Substitutions in a nanobody directed at the Doc toxin

Target, the death on curing protein (Doc toxin) from Cyclobacteriaceae, possibly a single domain of it: MEVRFSEWAKICLKEIYDHYSEEASPEKATEIVNKIIDRAETLDNYPDRGRVEDDLISLGKGHRYLQEYHYKIIYKVDSEIVIVTDIFSNYQKPTKKPKRNK

Starting nanobody (VHH): QVQLVESGGGVVQPGRSLRLSCAASGFTDYYYEVGWYRQAPGKQRELVASISSRDGSTNYADSVKGRFTISRDNSKNTMYLQMNSLKPEDTAVYYCATILKIPVIGITEEHWGQGTQVTVSS

Here is the predicted structure of the unmutated complex.
């Protein structure tokens, strides 16, 4: 099964990269972003392994998540494609999730 | 900061061997490619050998296949290039490099060493 990142998820990854590149180093930022990507890419064989994302039930699209570091990797399955819709920090308010994952 | 320091260069006769070392500091296990490049006078820098940090796969220039072997020792954070059956055409400055890519978000970052001279002559 193919794993794709939405444009929003790519923006999130870039923001994470920029944050750690400034606060630590480009090498550390690369490590963190690649571990998030690698974690998401495991969904190619096991798309149902993530937990149901309770904060997005109202969208009705079957969002699930995996955890890596303090980030939720939020995804859905659409026509045999896994779409990563968001990389959401556990430090952000849950009320922002529905907009980010439409 | 990533720092790369090459060693092991020198002057050798044709047919002999050298082993180059690249010691890295600030280096992480998640670099996509690490490798050796060389530049002869008046020529462009070219890839000699690379090894993927993720799966250990290797790539060699056609001119060195069968003669050169890239390896790494993660416990020492060191990469090696074993150069056997050296020819005068192998004379160049050899550089150790890491090239990091995150294709999903279009990031590329390069780190280069200062280079070590290898001269193969009678």
């Amino acid at each position: 099964m193919e794993v794709r990142f939405s444009e929003w998820a790519k923006i999130c990854l870039k923001e994470i990269y920029d944050h750690y590149s400034e606060e630590a180093s480009p090498e550390k930022a690369t490590e963190i972003v690649n571990k998030i990507i690698d974690r998401a890419e495991t969904l190619d064989n096991y798309p149902d392994r993530g937990r149901v994302e309770d904060d997005l039930i109202s969208l009705g699209k079957g969002h699930r998540y995996l955890q890596e570091y303090h980030y939720k990797i939020i995804y859905k399955v659409d026509s045999e494609i896994v779409i990563v819709t968001d990389i959401f920090s556990n430090y952000q308010k849950p009320t922002k999730k529905p907009k980010r994952n439409k | 900061q990533v720092q790369l320091v090459e060693s092991g260069g020198g002057v050798v006769q044709p047919g002999r061997s050298l082993r180059l070392s690249c010691a890295a500091s600030g280096f992480t296990d998640y670099y996509y490619e690490v490798g050796w490049y060389r530049q002869a006078p008046g020529k462009q820098r070219e890839l000699v050998a690379s090894i993927s940090s993720r799966d250990g796969s290797t790539n060699y220039a056609d001119s060195v296949k069968g003669r050169f072997t890239i390896s790494r020792d993660n416990s020492k954070n060191t990469m090696y290039l074993q150069m056997n059956s050296l020819k005068p055409e192998d004379t160049a400055v050899y550089y150790c490099a890491t090239i990091l890519k995150i294709p999903v978000i279009g990031i590329t970052e390069e780190h280069w060493g200062q280079g070590t001279q290898v001269t193969v002559s009678s």

The site on Doc comprised the strand residue Phe5 and helical residues from Lys10 to Tyr17 and from Pro26 to Asp38. Residues are numbered sequentially along each chain, not by an antibody scheme. Nothing was tested at the bench: all structures and effects on binding were computed. Each mutant was compared with the best design so far, called the parent sequence. The starting nanobody could not be placed reliably on Doc.

Asparagine in place of Arg54, in CDR2, left predicted affinity essentially unchanged. The substitution removed a positive charge, but Asn54 made no consistent contact with Doc, and it was not kept.

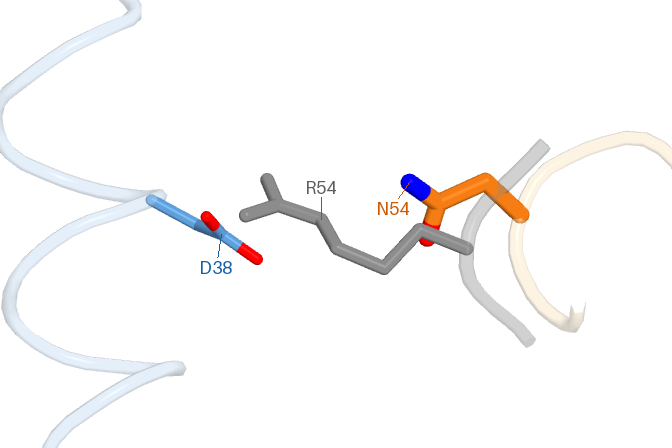
Arg54 (old side chain, gray) replaced by asparagine (new side chain, orange), with Doc Asp38 (target, blue). Here and below, any dashes link polar atoms that lie close in one sampled model; the text counts only contacts that most of the models share.

With isoleucine in place of both Thr58 in CDR2 and Leu100 in CDR3, predicted affinity stayed about the same. Ile58 had no stable partner on the target, while Ile100 lay against Doc Thr30. That contact brought no evident net benefit, and neither substitution was retained.

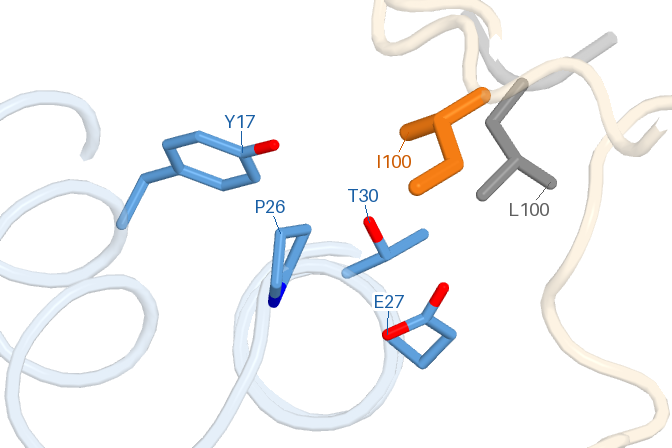
Isoleucine in place of Leu100, with Doc Tyr17, Pro26, Glu27 and Thr30.

Glutamine in place of Thr28, in CDR1, made little difference to predicted affinity. With this longer polar side chain the binding mode remained uncertain, and the parent sequence stood.

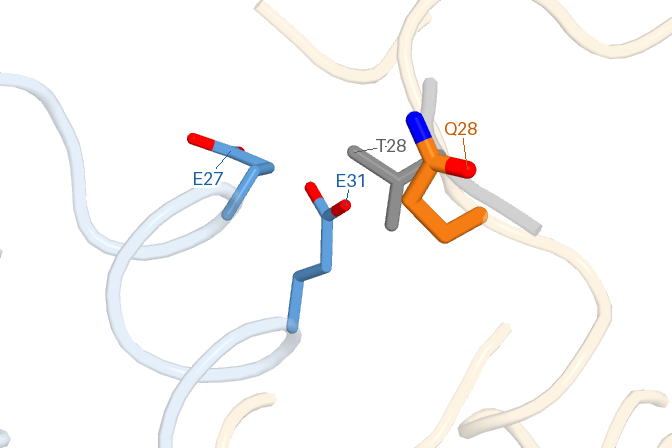
Glutamine in place of Thr28, with Doc Glu27 and Glu31.

Methionine in place of Ile105, in CDR3, decreased predicted affinity and was discarded. A branched side chain had given way to a more flexible one, but neither complex was modelled reliably enough for contacts to explain the loss.

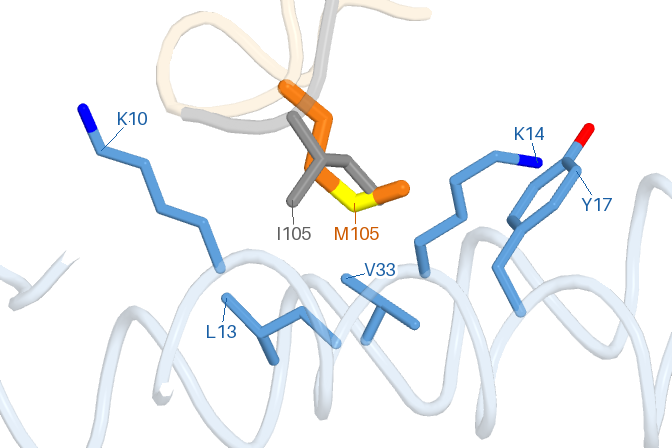
Methionine in place of Ile105, with Doc Lys10, Leu13, Lys14, Tyr17 and Val33.

Methionine in place of Val34, in CDR1, had no appreciable effect on predicted affinity. The nanobody still lacked a well-defined position on Doc, and the starting design remained the parent sequence.

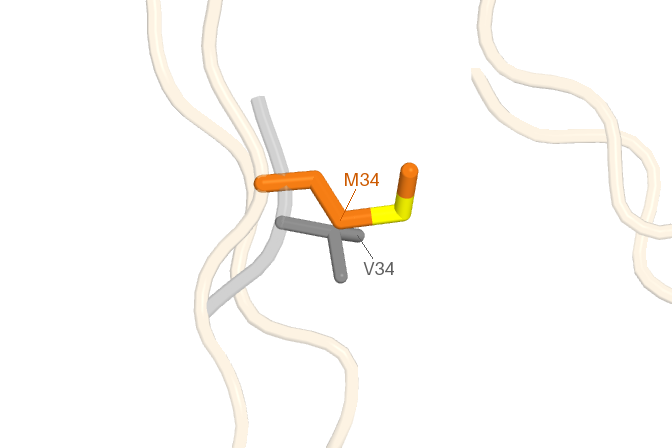
Methionine in place of Val34, with no Doc residue near enough to draw.

Serine in place of Asp29 in CDR1, together with valine in place of Ile102 in CDR3, increased predicted affinity. The complex could now be modelled with confidence: Val102 nestled among Doc Tyr17, Thr30, Val33 and Asn34, while Ser29 only grazed Doc Glu27, Thr30 and Glu31. Removing a carboxylate near the glutamates may have relieved repulsion, and the smaller valine may have fitted better, but this mutant did not separate the effects. Both substitutions were carried forward.

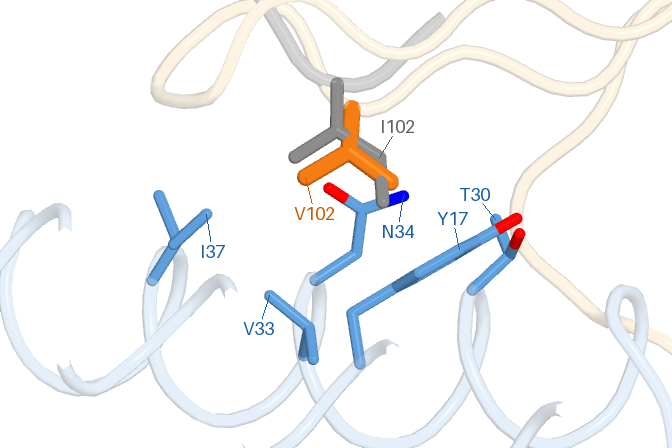
Valine in place of Ile102, with Doc Tyr17, Thr30, Val33, Asn34 and Ile37.

Phenylalanine in place of Leu100 increased predicted affinity and entered the parent sequence. Leucine had rested on Doc Pro26 and Glu27, whereas the ring lay against Glu27 and Thr30. A broad, flat side chain probably covered the nonpolar parts of these helical residues better than an aliphatic one.

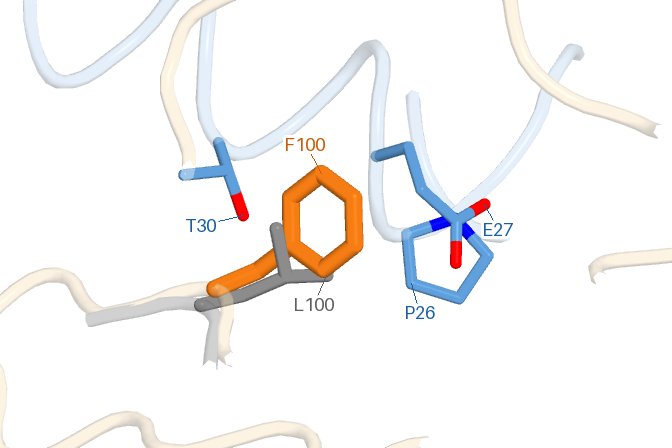
Phenylalanine in place of Leu100, with Doc Pro26, Glu27 and Thr30.

With isoleucine in place of Tyr31, in CDR1, predicted affinity decreased. The tyrosine had stretched along Doc Glu31, Asn34 and Lys35 and hydrogen-bonded to Asp38. Isoleucine, shorter and without a hydroxyl, held no lasting contact. The nanobody's neighboring Tyr30 took up Doc Glu31, Asn34 and the bond to Asp38, apparently without compensating fully. Tyr31 was retained.

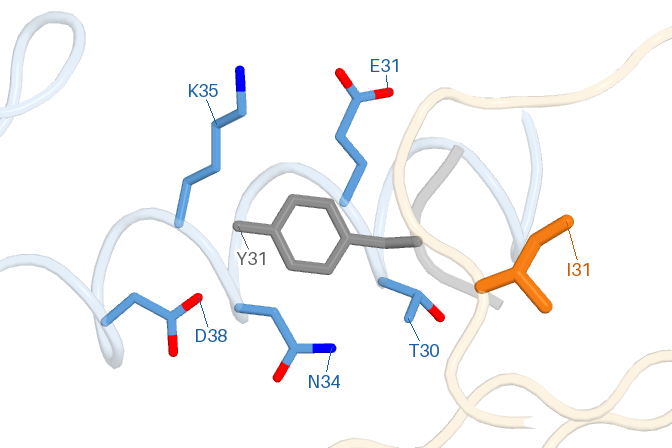
Isoleucine in place of Tyr31, with Doc Thr30, Glu31, Asn34, Lys35 and Asp38.

Isoleucine in place of Val102, a return to the starting residue, decreased predicted affinity. Both side chains touched Doc Tyr17, Thr30 and Val33, but in the mutant the nanobody's Ile105 lost contact with Tyr17 while its Glu109 gained a hydrogen bond to that residue. The extra methylene may have shifted the loop around the target's ring. Valine was kept, its advantage now seen independently of Ser29.

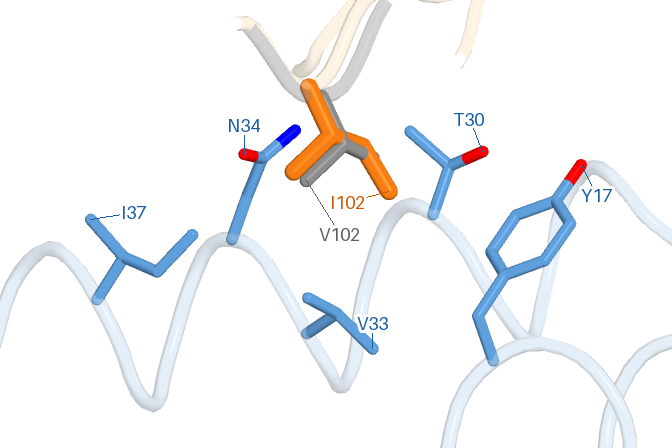
Isoleucine in place of Val102, with Doc Tyr17, Thr30, Val33, Asn34 and Ile37.

Histidine in place of Glu109, in CDR3, increased predicted affinity and was carried forward. Old and new residues both leaned on Doc Pro26, so the contacts alone did not explain the gain. An imidazole may sit better against proline, and shedding a negative charge may have helped near Doc Glu27.

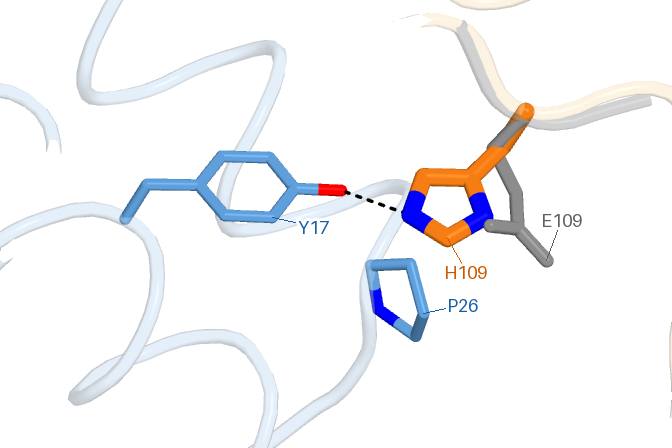
Histidine in place of Glu109, with Doc Tyr17 and Pro26.

A CDR3 mutant with valine in place of Ile107 and lysine in place of His111 showed a large decrease in predicted affinity. Val107 still met Doc Lys14 and Tyr17, as isoleucine had. His111 had hydrogen-bonded to Doc Glu27, which Lys111 scarcely reached despite its complementary charge, and the nanobody's Phe27 also lost contact with that glutamate. The missing bond, the smaller hydrophobic side chain or both could have been responsible. Neither substitution was kept.

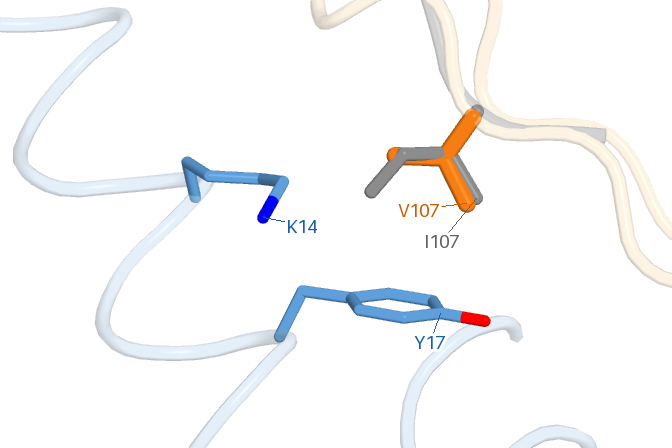
Valine in place of Ile107, with Doc Lys14 and Tyr17.

Isoleucine in place of Tyr31, now in the parent sequence carrying His109, again decreased predicted affinity. Position 31 gave up its packing along the helix and its bond to Doc Asp38. This time the nanobody's Tyr30 picked up only Doc Glu31, and its Phe27 came away from Doc Glu27. The mutant was set aside.

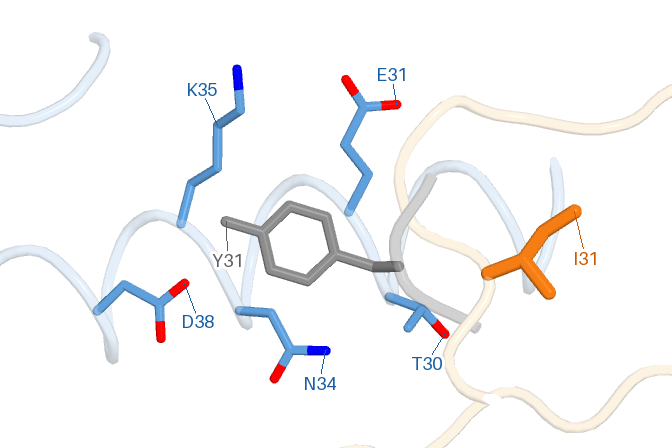
Isoleucine in place of Tyr31, with Doc Thr30, Glu31, Asn34, Lys35 and Asp38.

When isoleucine in place of Tyr31 was combined with tyrosine in place of Phe100, predicted affinity decreased. Tyr100 preserved the ring's contacts with Doc Glu27 and Thr30, while Ile31 was disengaged. The nanobody's Tyr30 stepped in at Doc Glu31, Asn34 and Asp38, and its Phe27 lost Doc Glu27. Because Ile31 was unfavorable alone, the result said little about the added hydroxyl at position 100. The parent sequence was unchanged.

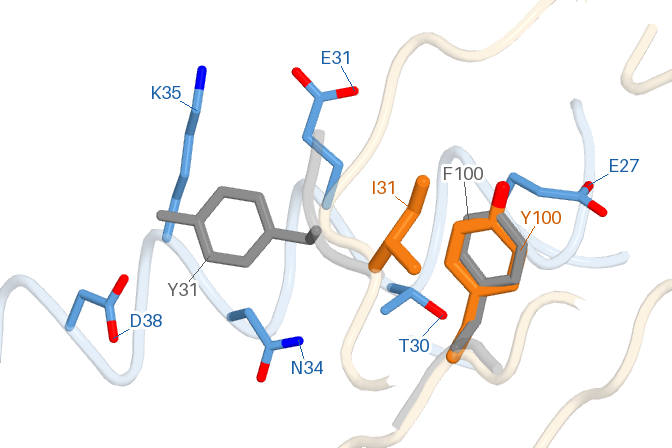
Isoleucine in place of Tyr31 and tyrosine in place of Phe100, with Doc Glu27, Thr30, Glu31, Asn34, Lys35 and Asp38.

Asparagine in place of His109 left predicted affinity about level. Packing against Doc Pro26 was exchanged for a hydrogen bond to Doc Tyr17. That asparagine matched histidine suggested the earlier gain owed more to losing the glutamate than to acquiring a ring. His109 stayed.

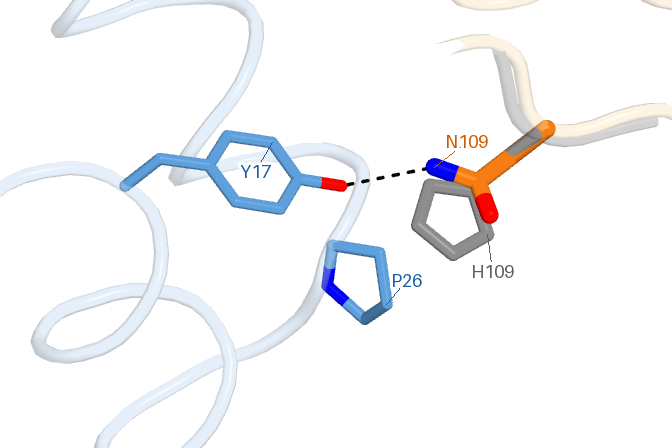
Asparagine in place of His109, with Doc Tyr17 and Pro26.

Glycine in place of Asp55, in CDR2, increased predicted affinity and was adopted. Neither residue touched Doc consistently. Elsewhere, the nanobody's Ser29 settled against Doc Glu31, while its Val2 and Val102 lost contact with Doc Glu27 and Val33, respectively. These shifts offered no clear explanation, and the effect may have been indirect, through loop flexibility or reduced negative charge.

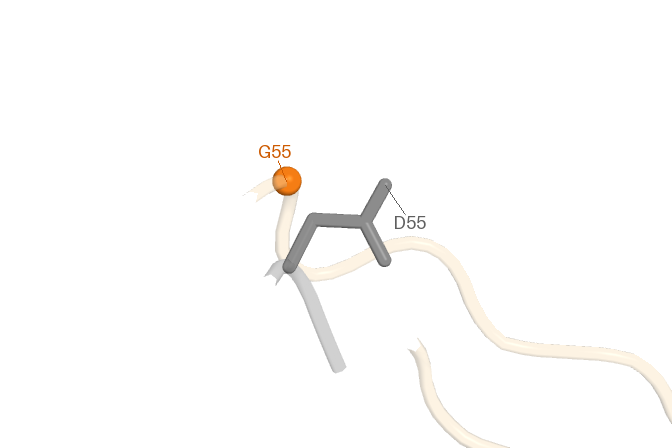
Glycine in place of Asp55, with no Doc residue near enough to draw.

Tyrosine in place of Phe27 and arginine in place of Tyr31, both in CDR1, sharply decreased predicted affinity. Tyr27 did not maintain phenylalanine's contact with Doc Glu27. Arg31 formed a salt bridge with Doc Asp38 but lacked tyrosine's packing along Glu31, Asn34 and Lys35. In CDR3, Val104 parted from Doc Lys10, and His109 lost a hydrogen bond that it had by then formed with Doc Glu27. The salt bridge apparently could not offset these losses, although the cost could not be assigned to either substitution. Both were dropped.

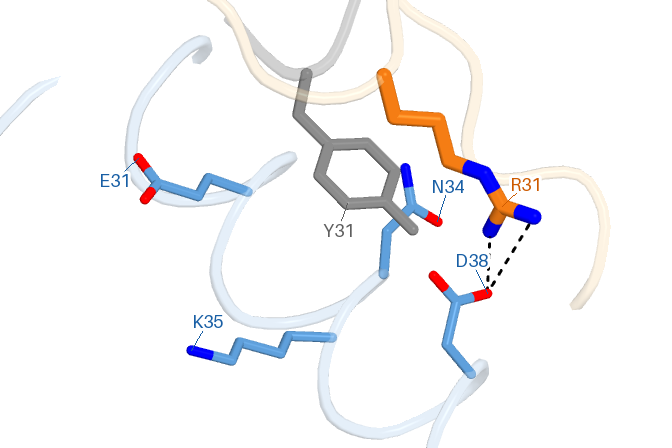
Arginine in place of Tyr31, with Doc Glu31, Asn34, Lys35 and Asp38.

With alanine in place of Val102 and aspartate in place of Ile107, predicted affinity decreased greatly, and the mutant could not be positioned reliably on Doc. In the parent sequence, Val102 had covered Doc Tyr17 and Thr30, and Ile107 had covered Doc Lys14 and Tyr17. Shortening one side chain and charging the other probably undermined the hydrophobic cluster around Tyr17, though their separate effects were unresolved. Neither was retained.

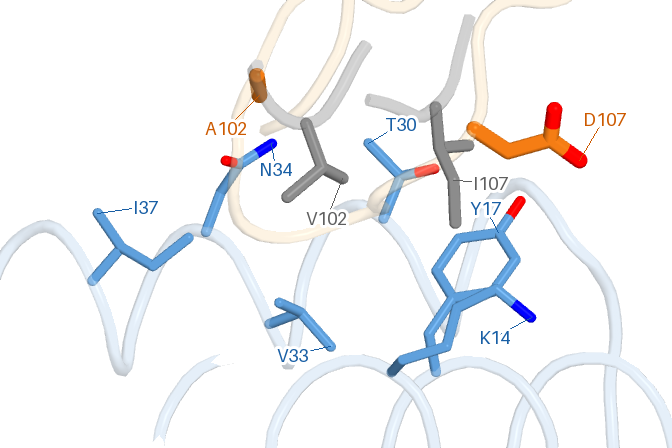
Alanine in place of Val102 and aspartate in place of Ile107, laid onto the parent sequence's pose, with Doc Lys14, Tyr17, Thr30, Val33, Asn34 and Ile37.

The best design overall carried Ser29, Gly55, Phe100, Val102 and His109. It had a confidently modelled interface and far higher predicted affinity than the starting nanobody.

Its sequence was: QVQLVESGGGVVQPGRSLRLSCAASGFTSYYYEVGWYRQAPGKQRELVASISSRGGSTNYADSVKGRFTISRDNSKNTMYLQMNSLKPEDTAVYYCATIFKVPVIGITHEHWGQGTQVTVSS

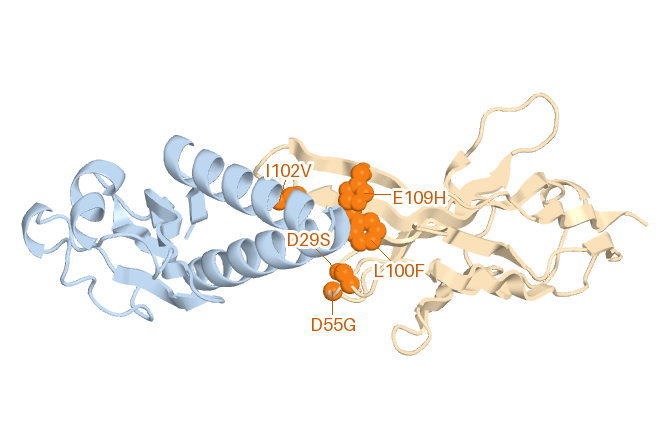
The whole final complex, with Doc in pale blue, the nanobody in pale orange and the side chains that differ from the start as orange spheres.

Taken together, the predictions favored a hydrophobic CDR3 gathered around Doc Tyr17. The nanobody's Val102, Ile105 and Ile107 all met that ring, with Ile105 extending to Doc Lys10, Leu13 and Lys14. Nearby, Val104 covered Doc Phe5, Lys10 and Ile37, and the backbone of Lys101 hydrogen-bonded to Doc Asn34. Size and shape appeared to matter, since valine was preferred to isoleucine at position 102, and isoleucine to methionine at 105.

Along the helical stretch from Doc Pro26 to Asp38, the predictions favored aromatic rings and neutral hydrogen-bond donors: tyrosine at nanobody position 31 to pack on the helix and reach Asp38, and phenylalanine at 100 over Doc Glu27 and Thr30. The nanobody's Phe27, His109 and His111 also surrounded that glutamate, though asparagine served about equally at 109. Designs fared better in the predictions without acidic residues at 55 and 109, and possibly at 29. The changes to avoid were replacing Tyr31 with an aliphatic residue and, on the evidence of paired substitutions only, shrinking or charging the side chains around Doc Tyr17 or exchanging interface rings for lysine or arginine, even opposite a carboxylate.